Student: The target is VacJ, from the Bacteroidota/Chlorobiota group: MEEMEDELEYYEMLNRDAIVVKPKKPLFDWANSLTPDEDPVPESRRGKIYLIKEKDTEEAVDRWFRRNFDRIFTAELADWWLDENDWPEKRTFKLFSEWFDYEIYQLVLDMESEDILKD

The starting minibinder is: MKEKYLFKINGKEVVANFEVVPISELPEDLKEAIEKGLLKKDRIPGKAAILTFEDEKGNEIVLLANPQMGTAYRLKLEDDKVVEAKKDFIELLN

Predicted starting complex, target first:
């Protein structure tokens, strides 16, 4: 016998996994080194969420990330400093891990009923 | 319309001129950077928030601001080309 509860709210899971990326001190040191005559940008815990197509396992997300991290690295560098000539040339995963913290989330729930707007 | 407001910019209090201008009035290179998504702005369609202030040495500083997100791009222009854009943190205090 199936019971229905009219008052129960259901939040829909997105068909996306999330990678939260936060800059670490080396990123700020790099950005500030480019403008030594200006007041330095202070360190911040602010980060970004990058959504990818959902994967079956966390290991699969990790494999995708290790193959694709430079897409995120360059997006972050572009957000901090427009001129690509000043970006690190040899962007290895090791360098990425020194400049950023990241966390992977495979359960992303949307608490709102309206469609997500992409601008 | 230009009005003066108190901001905290990279942790330092600054009185800045705040102006919302049509992006059509911006230098073409800056307009294109915004339209291509290379430089993010606030969500007001077709307009850009511009902060200007004078640093301690008397230099004019120009920011492409997103006050709602608490960020801005500190800009340098040479011959109407964007030659530098660096992310700043901003907060409107008044």
């Amino acid at each position: 016998m199936e019971e229905m509860e009219d008052e129960l709210e259901y939040y829909e899971m997105l068909n996306r996994d999330a990678i939260v990326v936060k800059p670490k001190k080396p990123l700020f040191d790099w950005a500030n080194s480019l403008t030594p005559d200006e007041d330095p940008v202070p360190e911040s815990r602010r980060g970004k969420i990058y959504l990818i197509k959902e994967k079956d396992t966390e290991e699969a997300v990790d494999r995708w990330f290790r193959r694709n991290f430079d897409r995120i690295f360059t997006a972050e560098l572009a957000d901090w400093w427009l001129d690509e000539n000043d970006w690190p040339e040899k962007r290895t995963f090791k360098l990425f891990s020194e400049w950023f913290d990241y966390e992977i989330y495979q359960l992303v729930l949307d608490m709102e009923s309206e469609d997500i707007l992409k601008d | 319309m230009k009005e003066k407001y108190l901001f905290k910019i990279n942790g330092k209090e600054v009185v800045a001129n705040f102006e919302v201008v049509p992006i059509s009035e911006l230098p073409e290179d800056l307009k294109e950077a915004i339209e291509k998504g290379l430089l993010k702005k606030d969500r007001i369609p077709g307009k850009a928030a511009i902060l200007t202030f004078e640093d301690e040495k008397g230099n004019e500083i120009v920011l492409l601001a997103n006050p709602q997100m608490g960020t801005a791009y500190r800009l340098k222009l040479e011959d109407d080309k964007v030659v530098e854009a660096k992310k700043d943190f901003i907060e409107l205090l008044n």

Tutor: All structures and binding changes here come from computer prediction, not lab measurement.

Student: What happens with V to T at position 82 and K to G at position 86 of the binder?

Tutor: Predicted affinity falls sharply, and no reliable complex emerges. Binder V82 rested against target L82, while binder K86 lay along target A31, T35 and W81, hydrogen bonding to A31, N32 and T35. Glycine cannot supply those side-chain contacts.

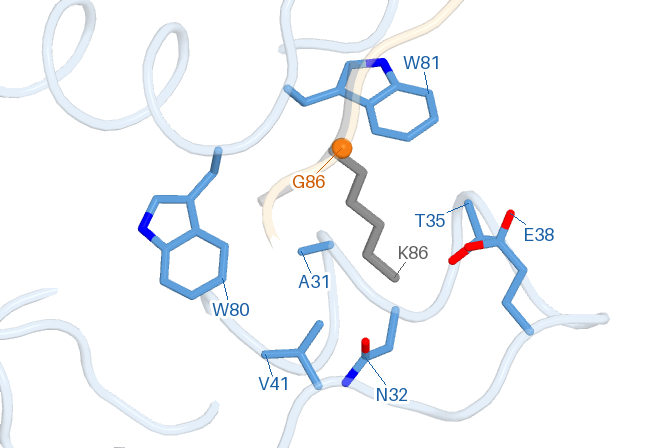
K to G at position 86, laid onto the earlier pose near target A31, N32, T35 and W81, with the old side chain gray, the new orange and the target blue. Only one of the repeated predictions is pictured each time, with dashes for its possible hydrogen bonds; a bond that most other predictions lack is treated as absent in the text.

Student: And L to I at position 38 with E to G at position 84?

Tutor: Predicted affinity increases, making this the working design. Loop position 38 only grazes the target either way. Binder E84 leaned on target W81 but sat near the like-charged target E38, so glycine may relieve repulsion, though neither mutation is tested alone.

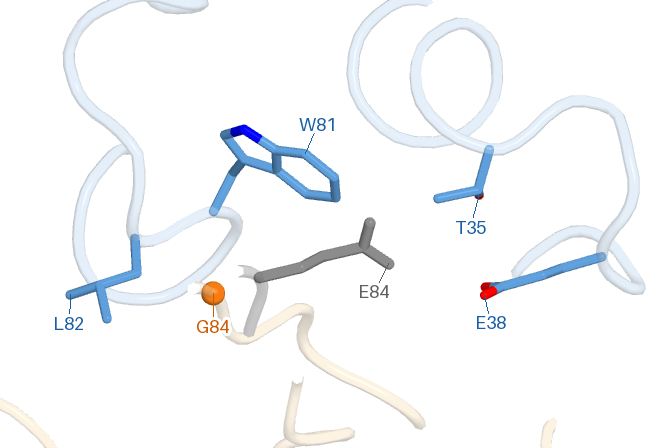
E to G at position 84, near target E38, W81 and L82.

Student: What about M to T at position 69 and K to L at position 86?

Tutor: That design badly underperforms in silico, with no trustworthy placement. Binder M69 made a backbone hydrogen bond to target R46. Leucine at 86 keeps hydrocarbon bulk but lacks lysine's hydrogen-bonding tip.

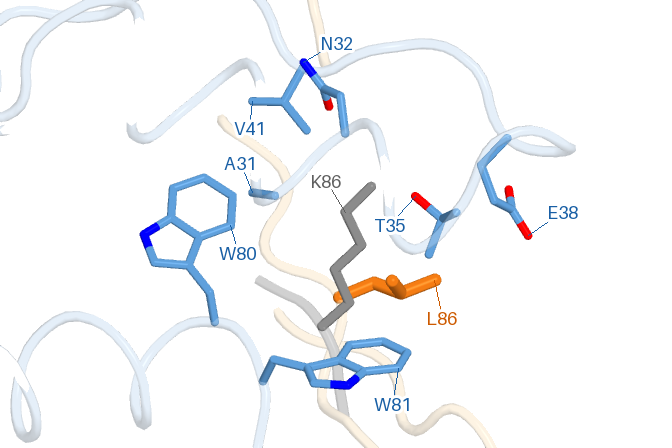
K to L at position 86, near target A31, N32 and T35.

Student: R to M at position 74, with A to L at position 85?

Tutor: The pair is predicted to be very damaging, and the binding mode becomes uncertain. Methionine cannot replace binder R74's salt bridge to target E38. Leucine may crowd the strand where binder A85 paired its backbone with target L82.

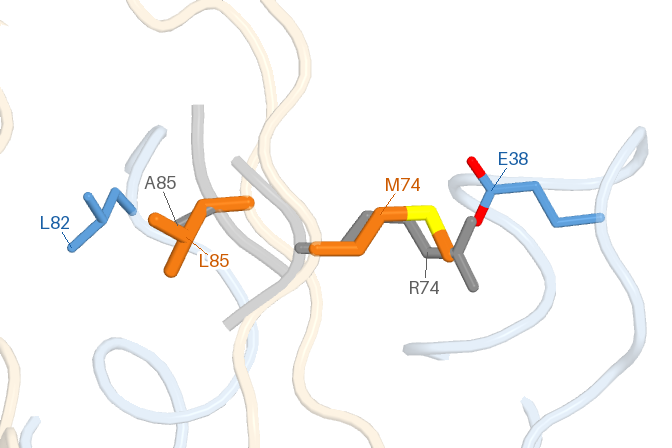
R to M at position 74 and A to L at position 85, with target E38 and L82.

Student: How do R to K at position 74 and F to W at position 89 fare?

Tutor: Predicted affinity decreases steeply. The lysine still bridges to target E38. The tryptophan keeps phenylalanine's target neighbors F28, V41, P42, S44 and W80, adding contact with R46 and a hydrogen bond to P42's backbone. These contacts don't explain the drop.

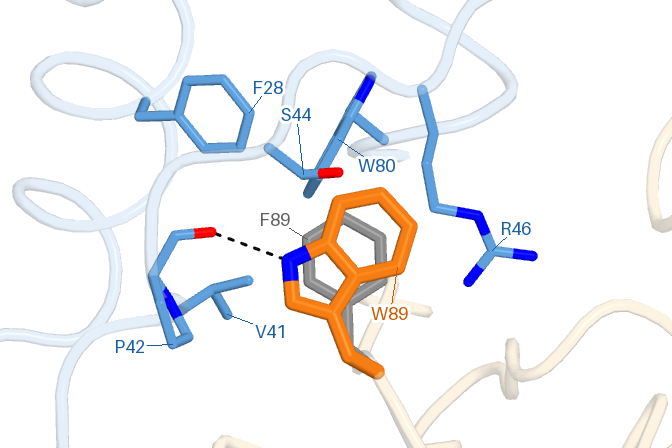
F to W at position 89, among target F28, P42, R46 and W80.

Student: Next, G to M at position 70 and K to Q at position 87?

Tutor: Predicted affinity plunges, leaving no dependable pose. Binder G70 brushed target R46, where a side chain might not fit. Binder K87 formed a salt bridge with target D79, which neutral glutamine cannot do.

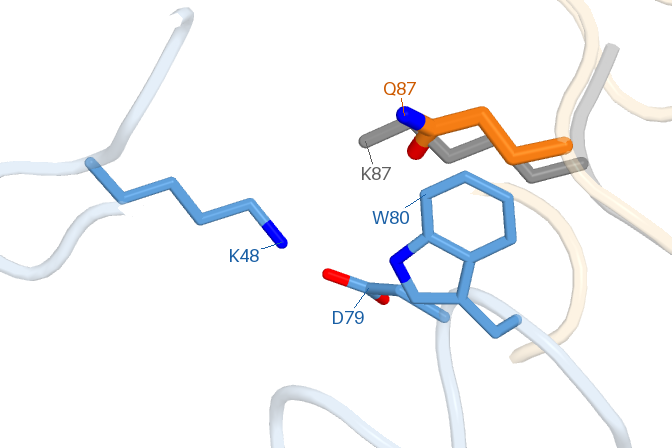
K to Q at position 87, near target K48, D79 and W80.

Student: What of D to K at position 42 and Y to R at position 73?

Tutor: This underperforms the working design by far in silico. Binder position 42 makes no lasting contact either way. Tyrosine hydrogen bonded to target D79, and arginine adds a salt bridge there. However, binder A85 and K86 lose their hydrogen bonds to the backbone of target L82 and A31, suggesting a shifted strand.

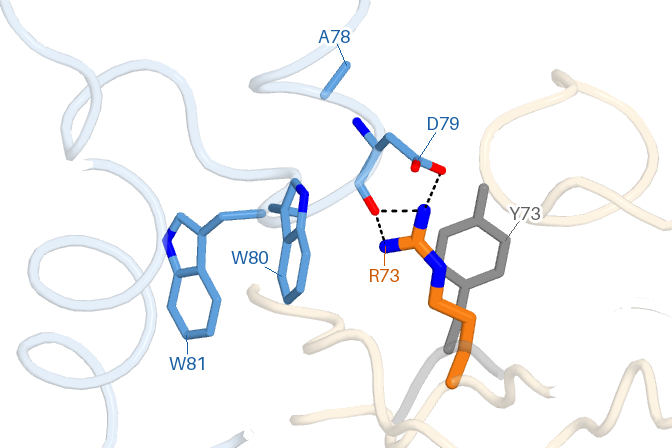
Y to R at position 73, beside target D79.

Student: And K to R at position 12 with A to N at position 85?

Tutor: They are predicted to be severely damaging, with no convincing complex. Arginine keeps the charge binder K12 used against target D39, so I suspect the larger, polar asparagine beside target L82, but cannot separate the two.

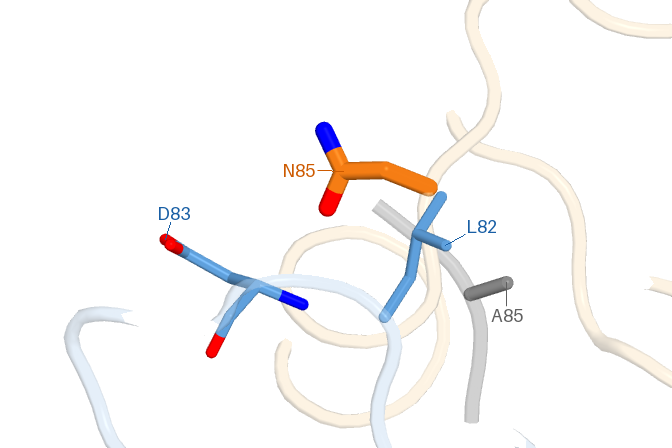
A to N at position 85, laid onto the earlier pose near target L82 and D83.

Student: Y to V at position 73, together with K to Q at position 87?

Tutor: Predicted affinity falls a long way. Both positions let go of target D79: valine makes no stable contact, and glutamine only rests on target W80, without lysine's backbone pairing. That acid probably needs its binder partners.

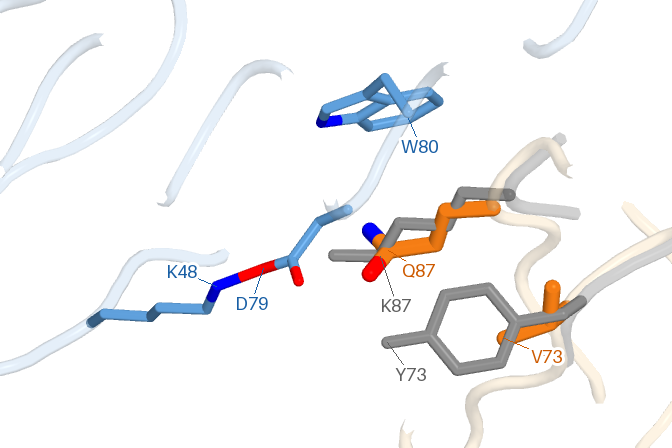
Y to V at position 73 and K to Q at position 87, near target D79 and W80.

Student: How about I to N at position 38 and A to M at position 85?

Tutor: Predicted affinity decreases. Position 38 trades a glancing contact with target L82 for one with target A78. Methionine still touches target L82 but loses alanine's backbone pairing, perhaps because its bulk holds the chains apart.

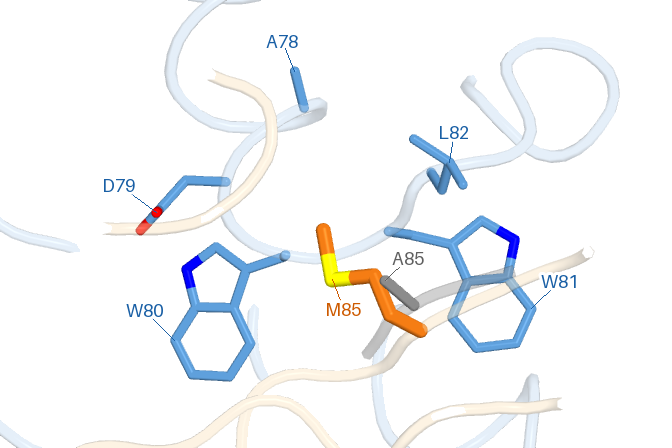
A to M at position 85, near target W81 and L82.

Student: What follows from Y to L at position 73 and K to R at position 86?

Tutor: The design strongly underperforms in silico. Leucine hardly reaches target D79 and cannot hydrogen bond to it. Arginine keeps target T35 and W81, but swaps bonds to target A31 and N32 for one to D39's backbone, so charge alone may not suffice.

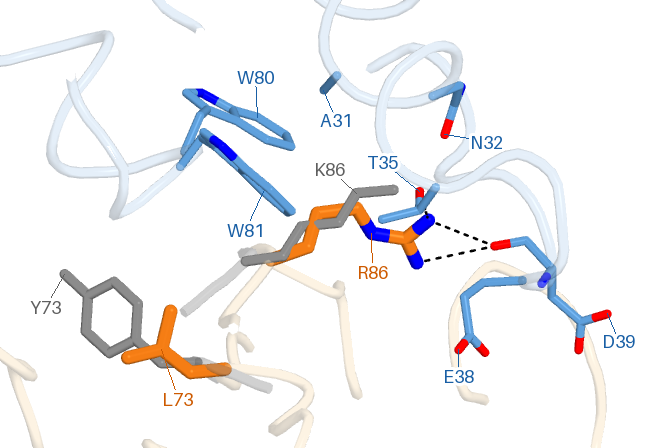
Y to L at position 73 and K to R at position 86, with target A31, T35, D39 and D79.

Student: K to N at position 12, plus A to L at position 85?

Tutor: There is a large fall in predicted affinity. Asparagine gives up the salt bridge to target D39. Leucine touches target L82, but backbone pairing disappears both there and between binder K87 and target W80, again suggesting crowding.

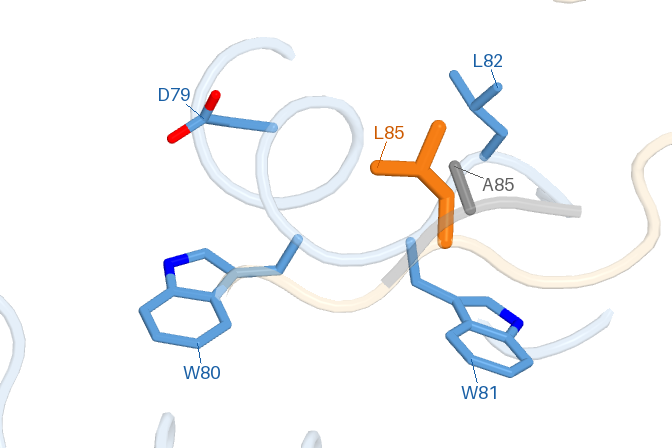
A to L at position 85, near target W80 and L82.

Student: And A to V at position 85 with K to L at position 86?

Tutor: These are predicted to be highly damaging, and the model cannot place the binder reliably. Valine adds branching beside target L82, while leucine cannot make lysine's hydrogen bonds to the target helix at A31 and N32. Either could be responsible.

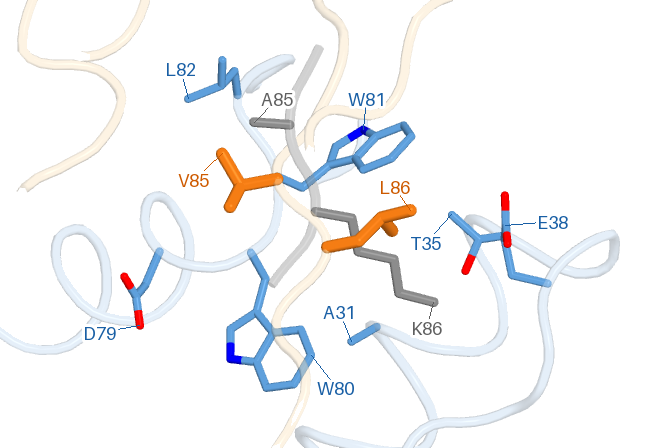
A to V at position 85 and K to L at position 86, near target A31, T35 and L82.

Student: What about M to Y at position 69 and Y to K at position 73?

Tutor: This outperforms the working design in silico and replaces it. Position 69 keeps its backbone bond to target R46. Lysine forms a salt bridge with target D79 and hydrogen bonds to its backbone, and binder R43 regains a bridge to target D119. Arginine at 73 made similar contacts in a much poorer design, so the difference may lie in lysine's slimmer tip or in the accompanying mutations.

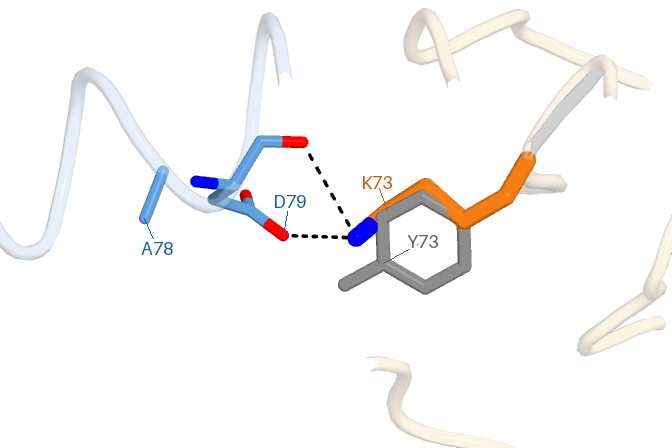
Y to K at position 73, beside target A78 and D79.

Student: N to V at position 10 and F to Q at position 89?

Tutor: Predicted affinity falls drastically, without a credible pose. Binder N10 lay against target V41 and P42, which binder F89 also touched, along with target F28 and W80. Polar glutamine probably suits that oily patch poorly.

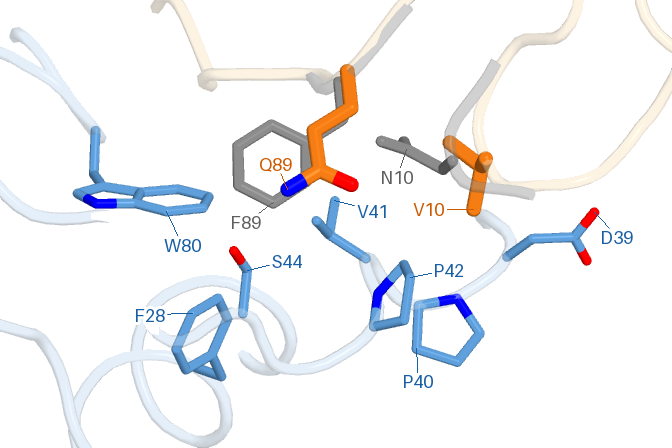
N to V at position 10 and F to Q at position 89, near target F28, V41, P42 and W80.

Student: And N to Y at position 10 with K to H at position 12?

Tutor: Predicted affinity decreases greatly. Tyrosine lies against target D39 and V41 but leaves P42, and the mostly neutral histidine loses the bridge to D39. Binder A85 also unpairs from target L82, hinting at a wider shift.

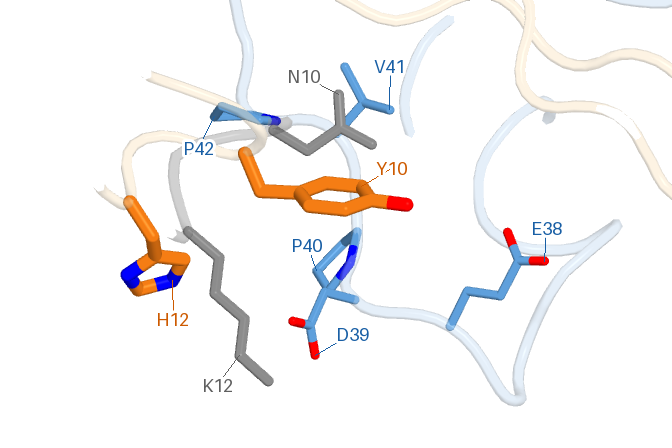
N to Y at position 10 and K to H at position 12, near target D39, V41 and P42.

Student: Which design is best overall?

Tutor: The one carrying L to I at position 38, M to Y at position 69, Y to K at position 73 and E to G at position 84. It far outperforms the start in silico, with a confidently predicted interface: MKEKYLFKINGKEVVANFEVVPISELPEDLKEAIEKGILKKDRIPGKAAILTFEDEKGNEIVLLANPQYGTAKRLKLEDDKVVGAKKDFIELLN

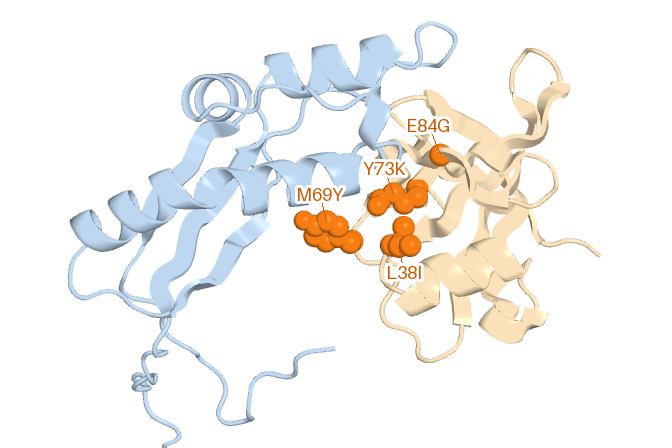
The final complex, with the target pale blue, the binder pale orange and side chains that differ from the start as orange spheres.

Student: So what does this target want from a binder?

Tutor: The predictions favor a strand pairing its backbone with target W80 and L82. On that binder strand, they favor small A85, K86 reaching target A31, N32 and T35, and F89 against the hydrophobic patch around target F28 and W80, with binder N10 nearby on target V41 and P42.

They also favor positive charges facing the target's acids: binder K12 at D39, R43 at D119, R74 at E38, and K73 and K87 at D79.

Since mutations came in pairs, individual effects are inferred, but the predictions argue against an acid at binder position 84, bulk at 85, losing lysine at 86 or 87, and assuming that a larger relative, such as arginine for lysine or tryptophan for phenylalanine, will fit.